# Nanobody substitutions against a TnsA-like endonuclease subunit

The target is the TnsA-like heteromeric transposase endonuclease subunit from Actinomycetes.

Target sequence: MAVRGLLETEARFVSAEGEVVSTQVRHVDGDRAVHGLPVRRIRSFAGQRNYSGLFWSVTTGGHVWYESLLELDRLWLADFDPEVVWIASQPVYLTGMDVAVRRRHTPDLLLKRRDGGFLVVDVKPEKFARLREVAEVFDWTGRVCSARGWRYEVWCGASATLLANVRWISSARRTELIDRAALDAVTSVGEAGMTIAEIWRAASSVVAEPLVKPAVMHLLWTHSWETELSVPLSGQSRITSVTGAP

Starting nanobody, numbered sequentially along the chain: QVQLVESGGGSVQAGGSLRLSCAASGYTSLRYTYGWFRQAPGKEREGVAALRVLTGTTYYADSVKGRFTVSLDNAKNTVYLQMNSLKPEDTALYYCAAVKRDISDELDPSEYDYWGQGTQVTVSA

A model of the two together, with the target as the first chain:
Amino acid sequence: MAVRGLLETEARFVSAEGEVVSTQVRHVDGDRAVHGLPVRRIRSFAGQRNYSGLFWSVTTGGHVWYESLLELDRLWLADFDPEVVWIASQPVYLTGMDVAVRRRHTPDLLLKRRDGGFLVVDVKPEKFARLREVAEVFDWTGRVCSARGWRYEVWCGASATLLANVRWISSARRTELIDRAALDAVTSVGEAGMTIAEIWRAASSVVAEPLVKPAVMHLLWTHSWETELSVPLSGQSRITSVTGAP
Amino acid sequence: QVQLVESGGGSVQAGGSLRLSCAASGYTSLRYTYGWFRQAPGKEREGVAALRVLTGTTYYADSVKGRFTVSLDNAKNTVYLQMNSLKPEDTALYYCAAVKRDISDELDPSEYDYWGQGTQVTVSA
């Protein structure tokens, strides 16, 4: 199937205003699609299926639907990722030909990147992503995305430690809940190489102790400070980078 | 400022396997992207595989998909390239590279700021 045939793939999305738009992939406006609504009804069927729910995203300032806990994990990473500027779930229903086979697929996520590009994400446990029928649909989806100039990812999970750390620092992701004086204090005393405990202690001489930890977590959330997240985050964690350091 | 040292190169017969390692030292970050690149004699350096640290997302050149796997051991700050089903055309000097900024093409060598010295891989027919 030539690139021209892949670009003729039908794409259906729902605009922010609720309009159903059906067009060829070559004509899809990525900004309209990423700000749109999910193309299919979210199922909350109990029993034998995965959980569905709403994830509050600071990136979008709104809720994003998910249909599994693995999708929720990917949303946490998307919300934390400084290179992601918008997040949509179930962004588009694709229908088209993969050589002689008719394919249909709704990717799980569409992410707008800071560079203006788009990333399509399918979320699947690795075991199931390797099943022939699933892999063939993902391969076709990836070729359609590539033809459109969009990136494509099949995401199978991240380490439990990383995810736990990201969820923990997420408690401080809302800027409006962070005490300004505490933020100024930790920023003033914090340097690369210091442990969180050392910064906490130094800043607590200036502002009330309970206000300091959320300010530290906020700086980690915004990537103004960085630390190793492959091990459990603790007071012994060292700040490895501060924004503006070479 | 990250420093990169590759190891694990060598000679192998076609169909064989090698595992390259890239030890990263100095300041590391979740915002790094690590890439593996190769340069055969008389050819330009080309992207082979890459990994974004934050999400674990991987990227592969079409010529190596299904045969090569890039991975990261965060505890050791070491990036691996597992190369299976090696072919003579995989013969090249392999480099590890890193960048700490948003880039648009993880397999484009011009996007990377930090480079290792390279390790030679030779695949005999």

All structures and binding outcomes here are computational estimates, and none has been measured.

## Step 1: Thr57Glu

Thr57, in the binder's CDR2, lies against target Glu153 and hydrogen bonds to it. Against the incumbent, still the starting design, the Thr57Glu variant is predicted to lose on affinity and is dropped. No reliable binding mode emerges, plausibly because the new carboxylate repels Glu153.

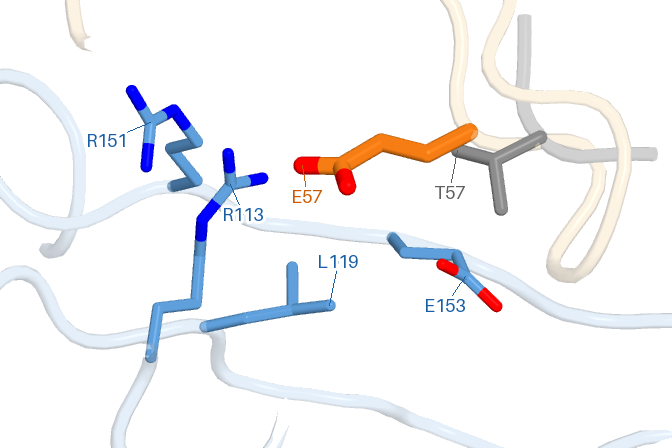
Thr57Glu near target Arg113, Arg151 and Glu153, with the old side chain gray, the new one orange and target residues blue. Here and below, any dashes link polar atoms that lie close in one sampled model; the text follows the consensus of the predictions, so the two can differ.

## Step 2: Ile103Leu

The backbone of Ile103, in CDR3, hydrogen bonds to target Arg113. The Ile103Leu variant is predicted to associate about as readily as the incumbent, so isoleucine stays. Leucine's backbone bonds to target Arg151 instead. A main-chain contact probably cares little which of these isomers it carries.

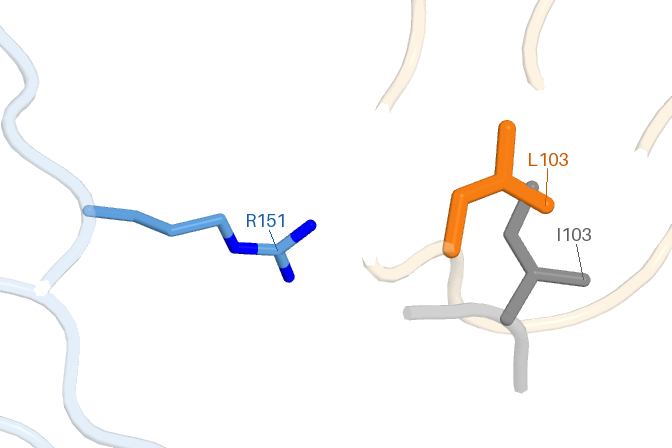
Ile103Leu beside target Arg151.

## Step 3: Arg52Leu

Arg52, in CDR2, sits close to the like charge of target Arg113. If Arg52Leu is made, predicted binding is poorer, and arginine stays. The variant cannot be placed with confidence. Arginine may offer something that outweighs the repulsion, though its contacts here do not show what.

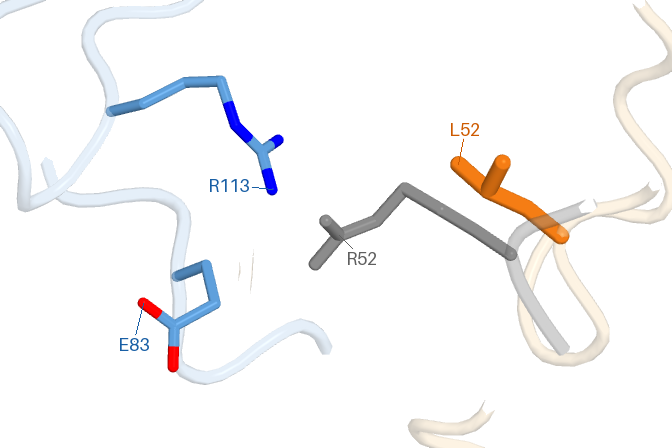
Arg52Leu near target Glu83 and Arg113.

## Step 4: Gly56Glu

Gly56, in CDR2, has no lasting contact with the target. Modelled binding under Gly56Glu is greatly improved, and the variant becomes the incumbent.

Glu56 rests against target Ala158, Ser159 and Leu162 and hydrogen bonds to both the backbone and side chain of Ser159. Binder Thr55 also meets target Leu77, while binder Lys100 loses its salt bridge to target Glu226. The gain likely comes from reaching an unused patch, with the methylenes supplying packing and the carboxylate accepting hydrogen bonds.

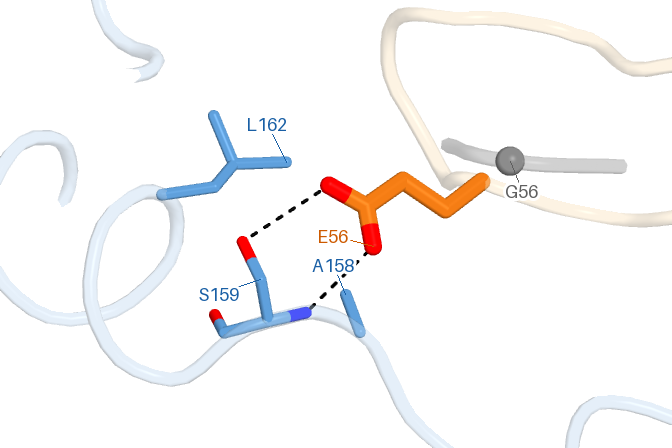
Gly56Glu with target Ala158, Ser159 and Leu162.

## Step 5: Thr55Ile

Thr55, in CDR2, touches Leu77 on a target helix and makes a backbone hydrogen bond to target Trp155. Predicted binding after Thr55Ile is far worse than that of the incumbent, so threonine stays.

Isoleucine keeps these contacts, and the Lys100 salt bridge returns, but binder Thr57 loses its hydrogen bond to target Glu153. The contacts hardly explain so large a drop; the site may need threonine's small size or its hydroxyl.

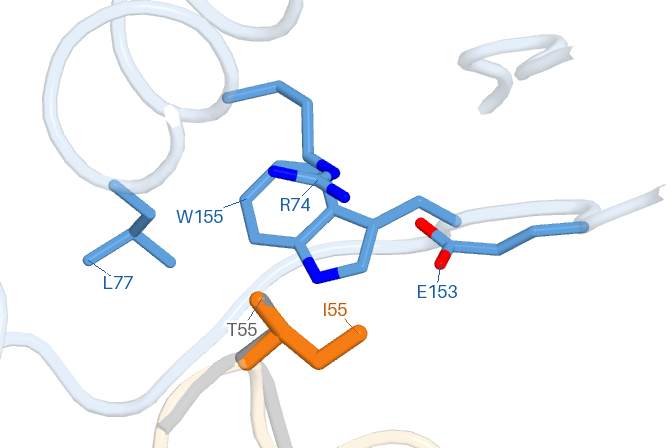
Thr55Ile among target Arg74, Leu77, Glu153 and Trp155.

## Step 6: Lys100Arg

Lys100, in CDR3, now only grazes target Glu226. Against the incumbent, the Lys100Arg variant roughly ties on predicted affinity and is not kept. Arginine forms a salt bridge with Glu226, and binder framework residue Asn74 meets target Glu228. The ion pair apparently adds little, perhaps because water competes for both charges.

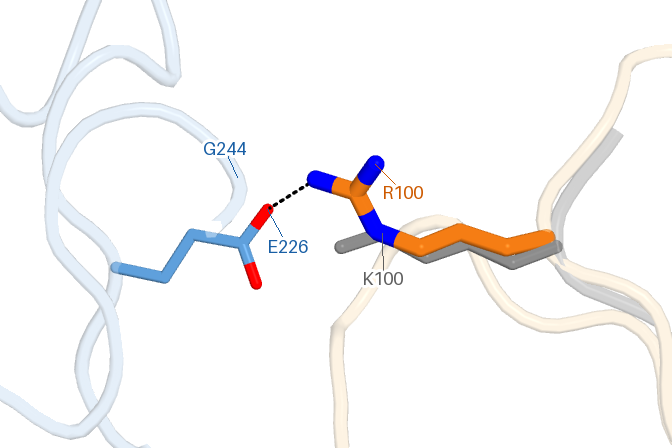
Lys100Arg near target Glu226 and Gly244.

## Step 7: Glu56Asp

Binder Glu56 spans target Ala158, Ser159 and Leu162, hydrogen bonding to Ser159. The Glu56Asp variant is predicted to associate far less readily than the incumbent and is discarded.

Aspartate retains only the Ala158 contact, and binder Thr57 loses its bond to target Glu153. With the charge unchanged and the side chain a methylene shorter, reach seems to be what matters.

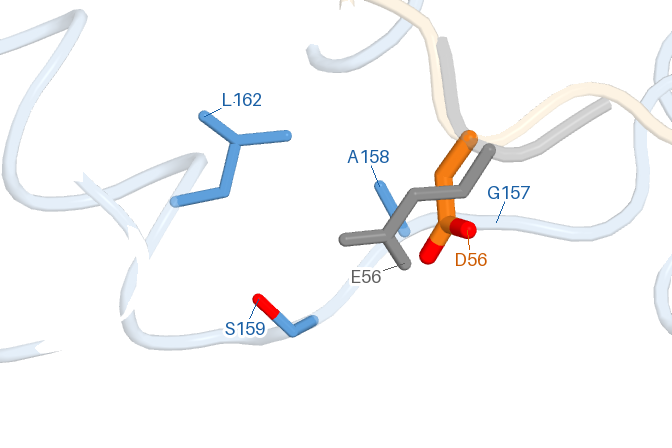
Glu56Asp with target Gly157, Ala158, Ser159 and Leu162.

## Step 8: Thr55Glu

Binder Thr55 lies on target Leu77, its backbone bonded to target Trp155. If Thr55Glu is made, binding is expected to be much poorer, and the incumbent stands.

The nanobody docks differently, with Glu55 forming a salt bridge to target Lys124. A long, charged side chain probably fits badly beside Leu77. Together with the isoleucine result, this suggests little room for anything larger than threonine.

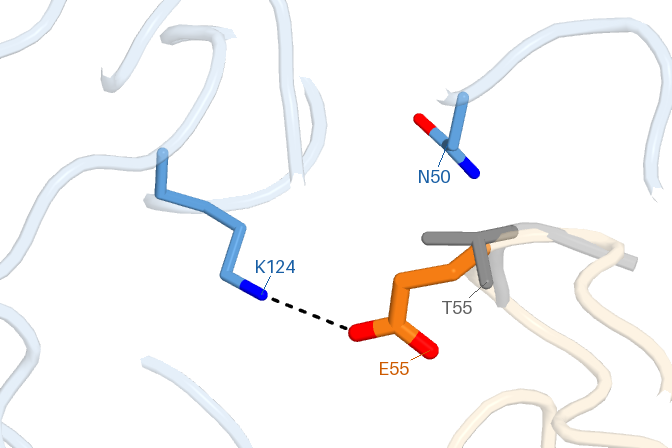
Thr55Glu near target Asn50 and Lys124, with the old binder laid onto the new pose.

## Step 9: Ile103Pro

In the incumbent, the backbone of binder Ile103 hydrogen bonds to target Arg151. Computed binding under Ile103Pro is improved, and proline is carried forward.

Proline's backbone bonds to target Arg113. Binder Arg52 is no longer near the like charge of Arg151, although binder Leu54 leaves target Phe80 and binder Thr57 loses its bond to target Glu153. Proline may stiffen CDR3 in a useful shape, which leucine would not do, but the contacts alone do not settle this.

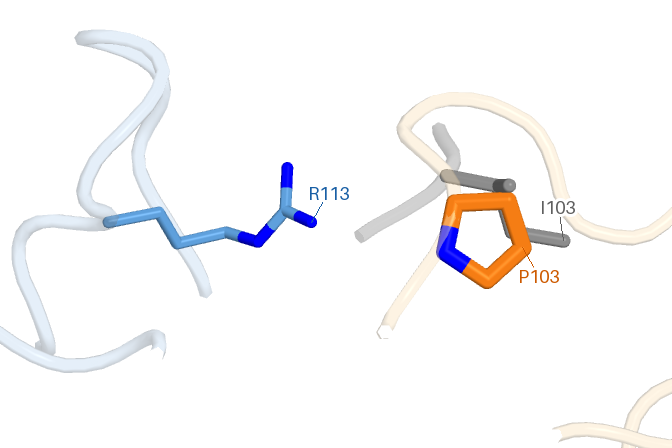
Ile103Pro beside target Arg113.

## Step 10: Leu54Gln

Leu54, in CDR2, rests against target Asp81. Predicted binding after Leu54Gln is much worse than that of the incumbent, so leucine stays. No dependable pose is found. Despite Asp81's charge, this spot beside target Phe80 appears to prefer a hydrocarbon to an amide.

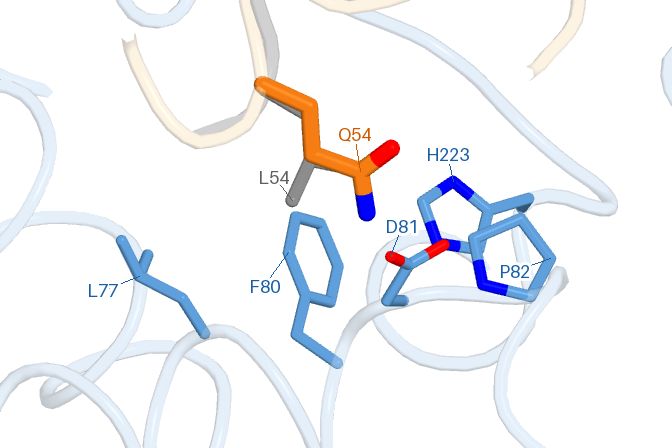
Leu54Gln laid onto the earlier design's pose, with target Leu77, Phe80, Asp81, Pro82 and His223.

## Step 11: Leu54Val

Binder Leu54, still against target Asp81, is next exchanged for a smaller hydrophobic residue. Against the incumbent, the Leu54Val variant loses heavily on predicted affinity and is dropped. Its placement is also uncertain. Hydrophobicity alone seems insufficient: valine is shorter, branches nearer the backbone and may not fill the space.

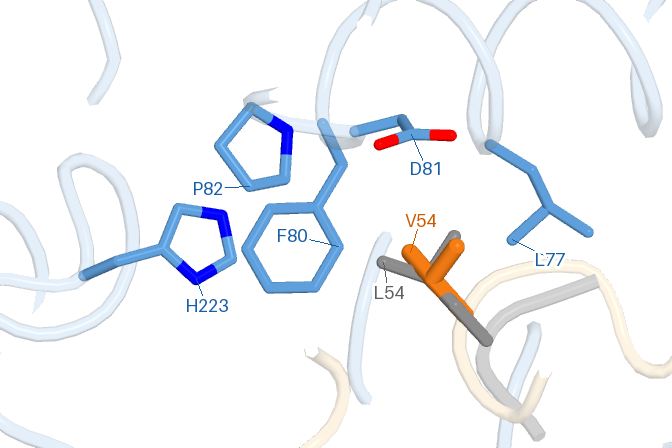
Leu54Val among target Leu77, Phe80, Asp81, Pro82 and His223.

## Step 12: Leu30Gly

Leu30, in CDR1, lies against target Phe80 and Leu229. The Leu30Gly variant is predicted to associate less readily than the incumbent, and leucine stays.

Glycine merely brushes target Thr227. Binder Ser29, Leu54 and Asn74 pick up contacts, but binder Tyr59 and Asp102 lose their bonds to target Arg151. Removing the side chain probably uncovers Leu229 and loosens the loop.

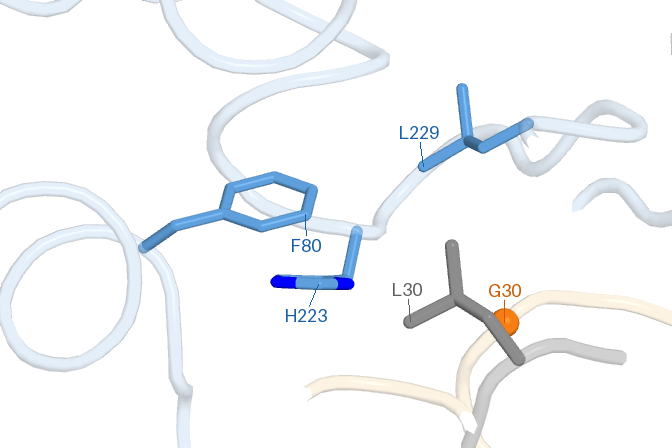
Leu30Gly near target Phe80, His223 and Leu229.

## Step 13: Thr57Ser

Binder Thr57 now touches target Glu153 without hydrogen bonding to it. If Thr57Ser is made, binding is expected to be better, and this variant becomes the incumbent.

Serine restores the hydrogen bond. Binder Tyr59 switches from target Arg151 to Glu153, packing and hydrogen bonding there, and binder Leu54 regains target Phe80. Shedding the methyl group likely lets the hydroxyl and its neighbors settle against this target strand.

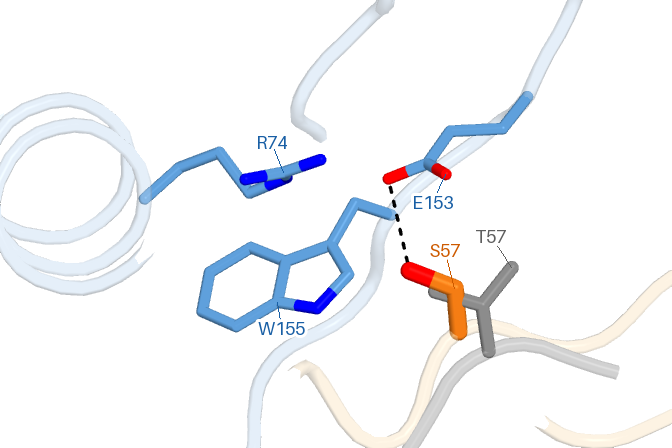
Thr57Ser with target Arg74, Glu153 and Trp155.

## Step 14: Arg52Ser

Binder Arg52 now forms a salt bridge with target Asp81. Modelled binding under Arg52Ser is severely impaired, so arginine is retained.

Serine makes no persistent contact. Binder Asp102 loses its contact with target Glu83 and its salt bridge to target Arg151, and binder Lys100 loses its bridge to target Glu226. Since leucine also fares poorly here, a long cationic side chain probably helps both to meet Asp81 and to position CDR3.

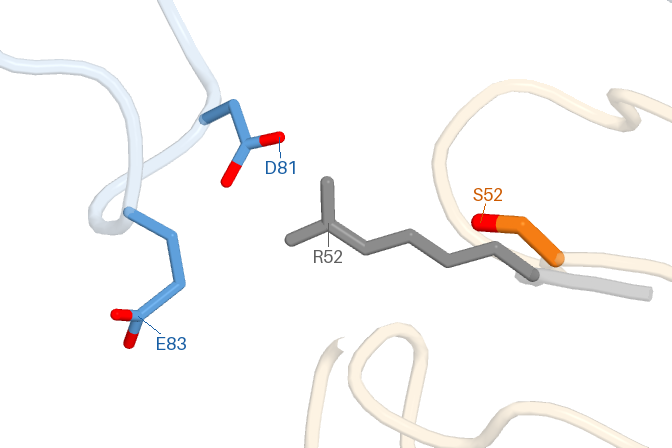
Arg52Ser near target Asp81 and Glu83.

## Step 15: Glu106Tyr

Glu106, in CDR3, forms a salt bridge with target Arg151. Predicted binding after Glu106Tyr is on par with that of the incumbent, and glutamate stays. Tyrosine lies against Arg151 and hydrogen bonds to it, while binder Tyr27 loses a hydrogen bond to target Ser241. The new contacts seem to roughly replace the ion pair.

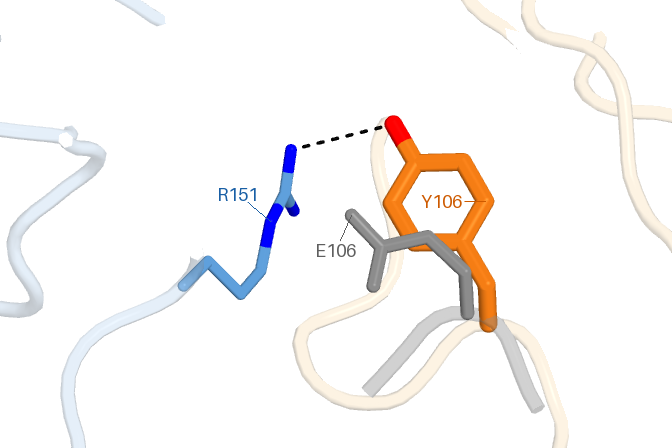
Glu106Tyr beside target Arg151.

## Step 16: Ser57Asn

Binder Ser57 sits against target Glu153 and hydrogen bonds to it. Against the incumbent, the Ser57Asn variant loses on computed affinity and is set aside.

Asparagine touches Glu153 and target Trp155 but lacks the hydrogen bond. Binder Thr55 and Tyr59 lose their packing against target Leu77 and Glu153, respectively. The bulkier amide probably crowds a site suited to a small hydroxyl.

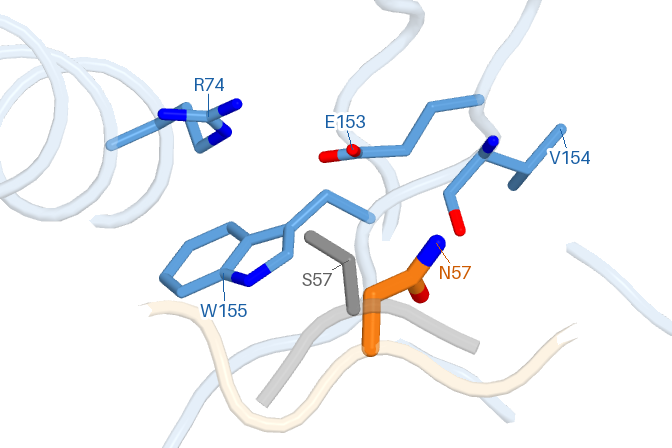
Ser57Asn among target Arg74, Glu153, Val154 and Trp155.

## Step 17: Leu30Asn

Binder Leu30 rests on target Leu229. The Leu30Asn variant is predicted to associate about as readily as the incumbent, which stands.

Asparagine keeps the Leu229 contact, bonds through its backbone to target Glu226 and hydrogen bonds to the backbone of target Thr227. Binder Leu54 meets target His223, but binder Tyr27 and Lys100 lose their bonds to Glu226. The exchanges appear to cancel, and unlike glycine, asparagine still covers Leu229.

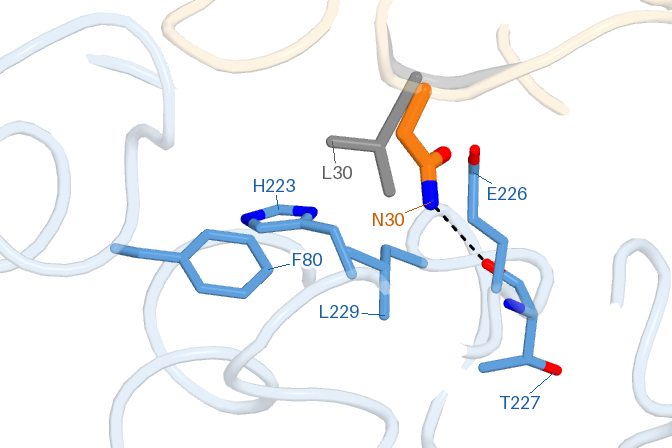
Leu30Asn with target Phe80, His223, Glu226, Thr227 and Leu229.

## The final design

The best design carries Gly56Glu, Thr57Ser and Ile103Pro. It is predicted to bind far better than the start, with a confidently modelled interface.

Final sequence: QVQLVESGGGSVQAGGSLRLSCAASGYTSLRYTYGWFRQAPGKEREGVAALRVLTESTYYADSVKGRFTVSLDNAKNTVYLQMNSLKPEDTALYYCAAVKRDPSDELDPSEYDYWGQGTQVTVSA

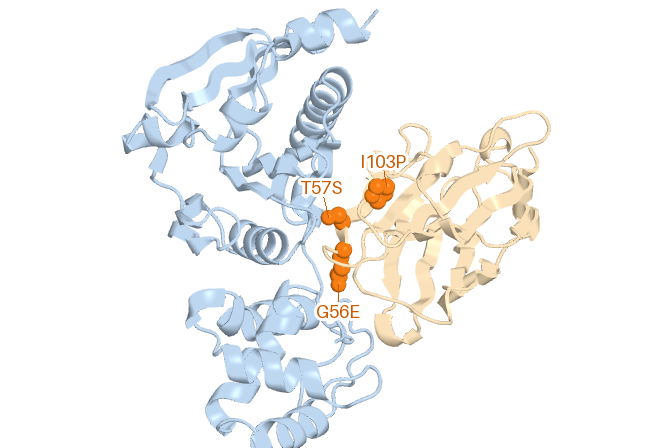
The final complex, with the target pale blue, the binder pale orange and the side chains that differ from the start as orange spheres.

## What this target wants from a binder

The predictions favor a closely fitted CDR2. Binder position 56 needs glutamate's reach to target Ala158, Ser159 and Leu162, and position 57 does best with a small hydroxyl facing target Glu153. Arginine suits position 52 opposite target Asp81, leucine suits 54 beside target Phe80, and threonine suits 55 against target Leu77.

In CDR3, the models favor proline at 103, whose backbone bonds to target Arg151 in the final complex. Binder Asp102 pairs with target Arg113 and Arg151, though it is never varied. Other positions are more tolerant: 100 takes lysine or arginine, 106 takes glutamate or tyrosine, and 30 takes leucine or asparagine over target Leu229.

The predictions argue against shortening binder residues 52, 54 or 56, enlarging 55 or 57, placing an amide at 54 or an acid opposite target Glu153, and reducing 30 to glycine. An added salt bridge or hydrogen bond does not by itself ensure better predicted binding.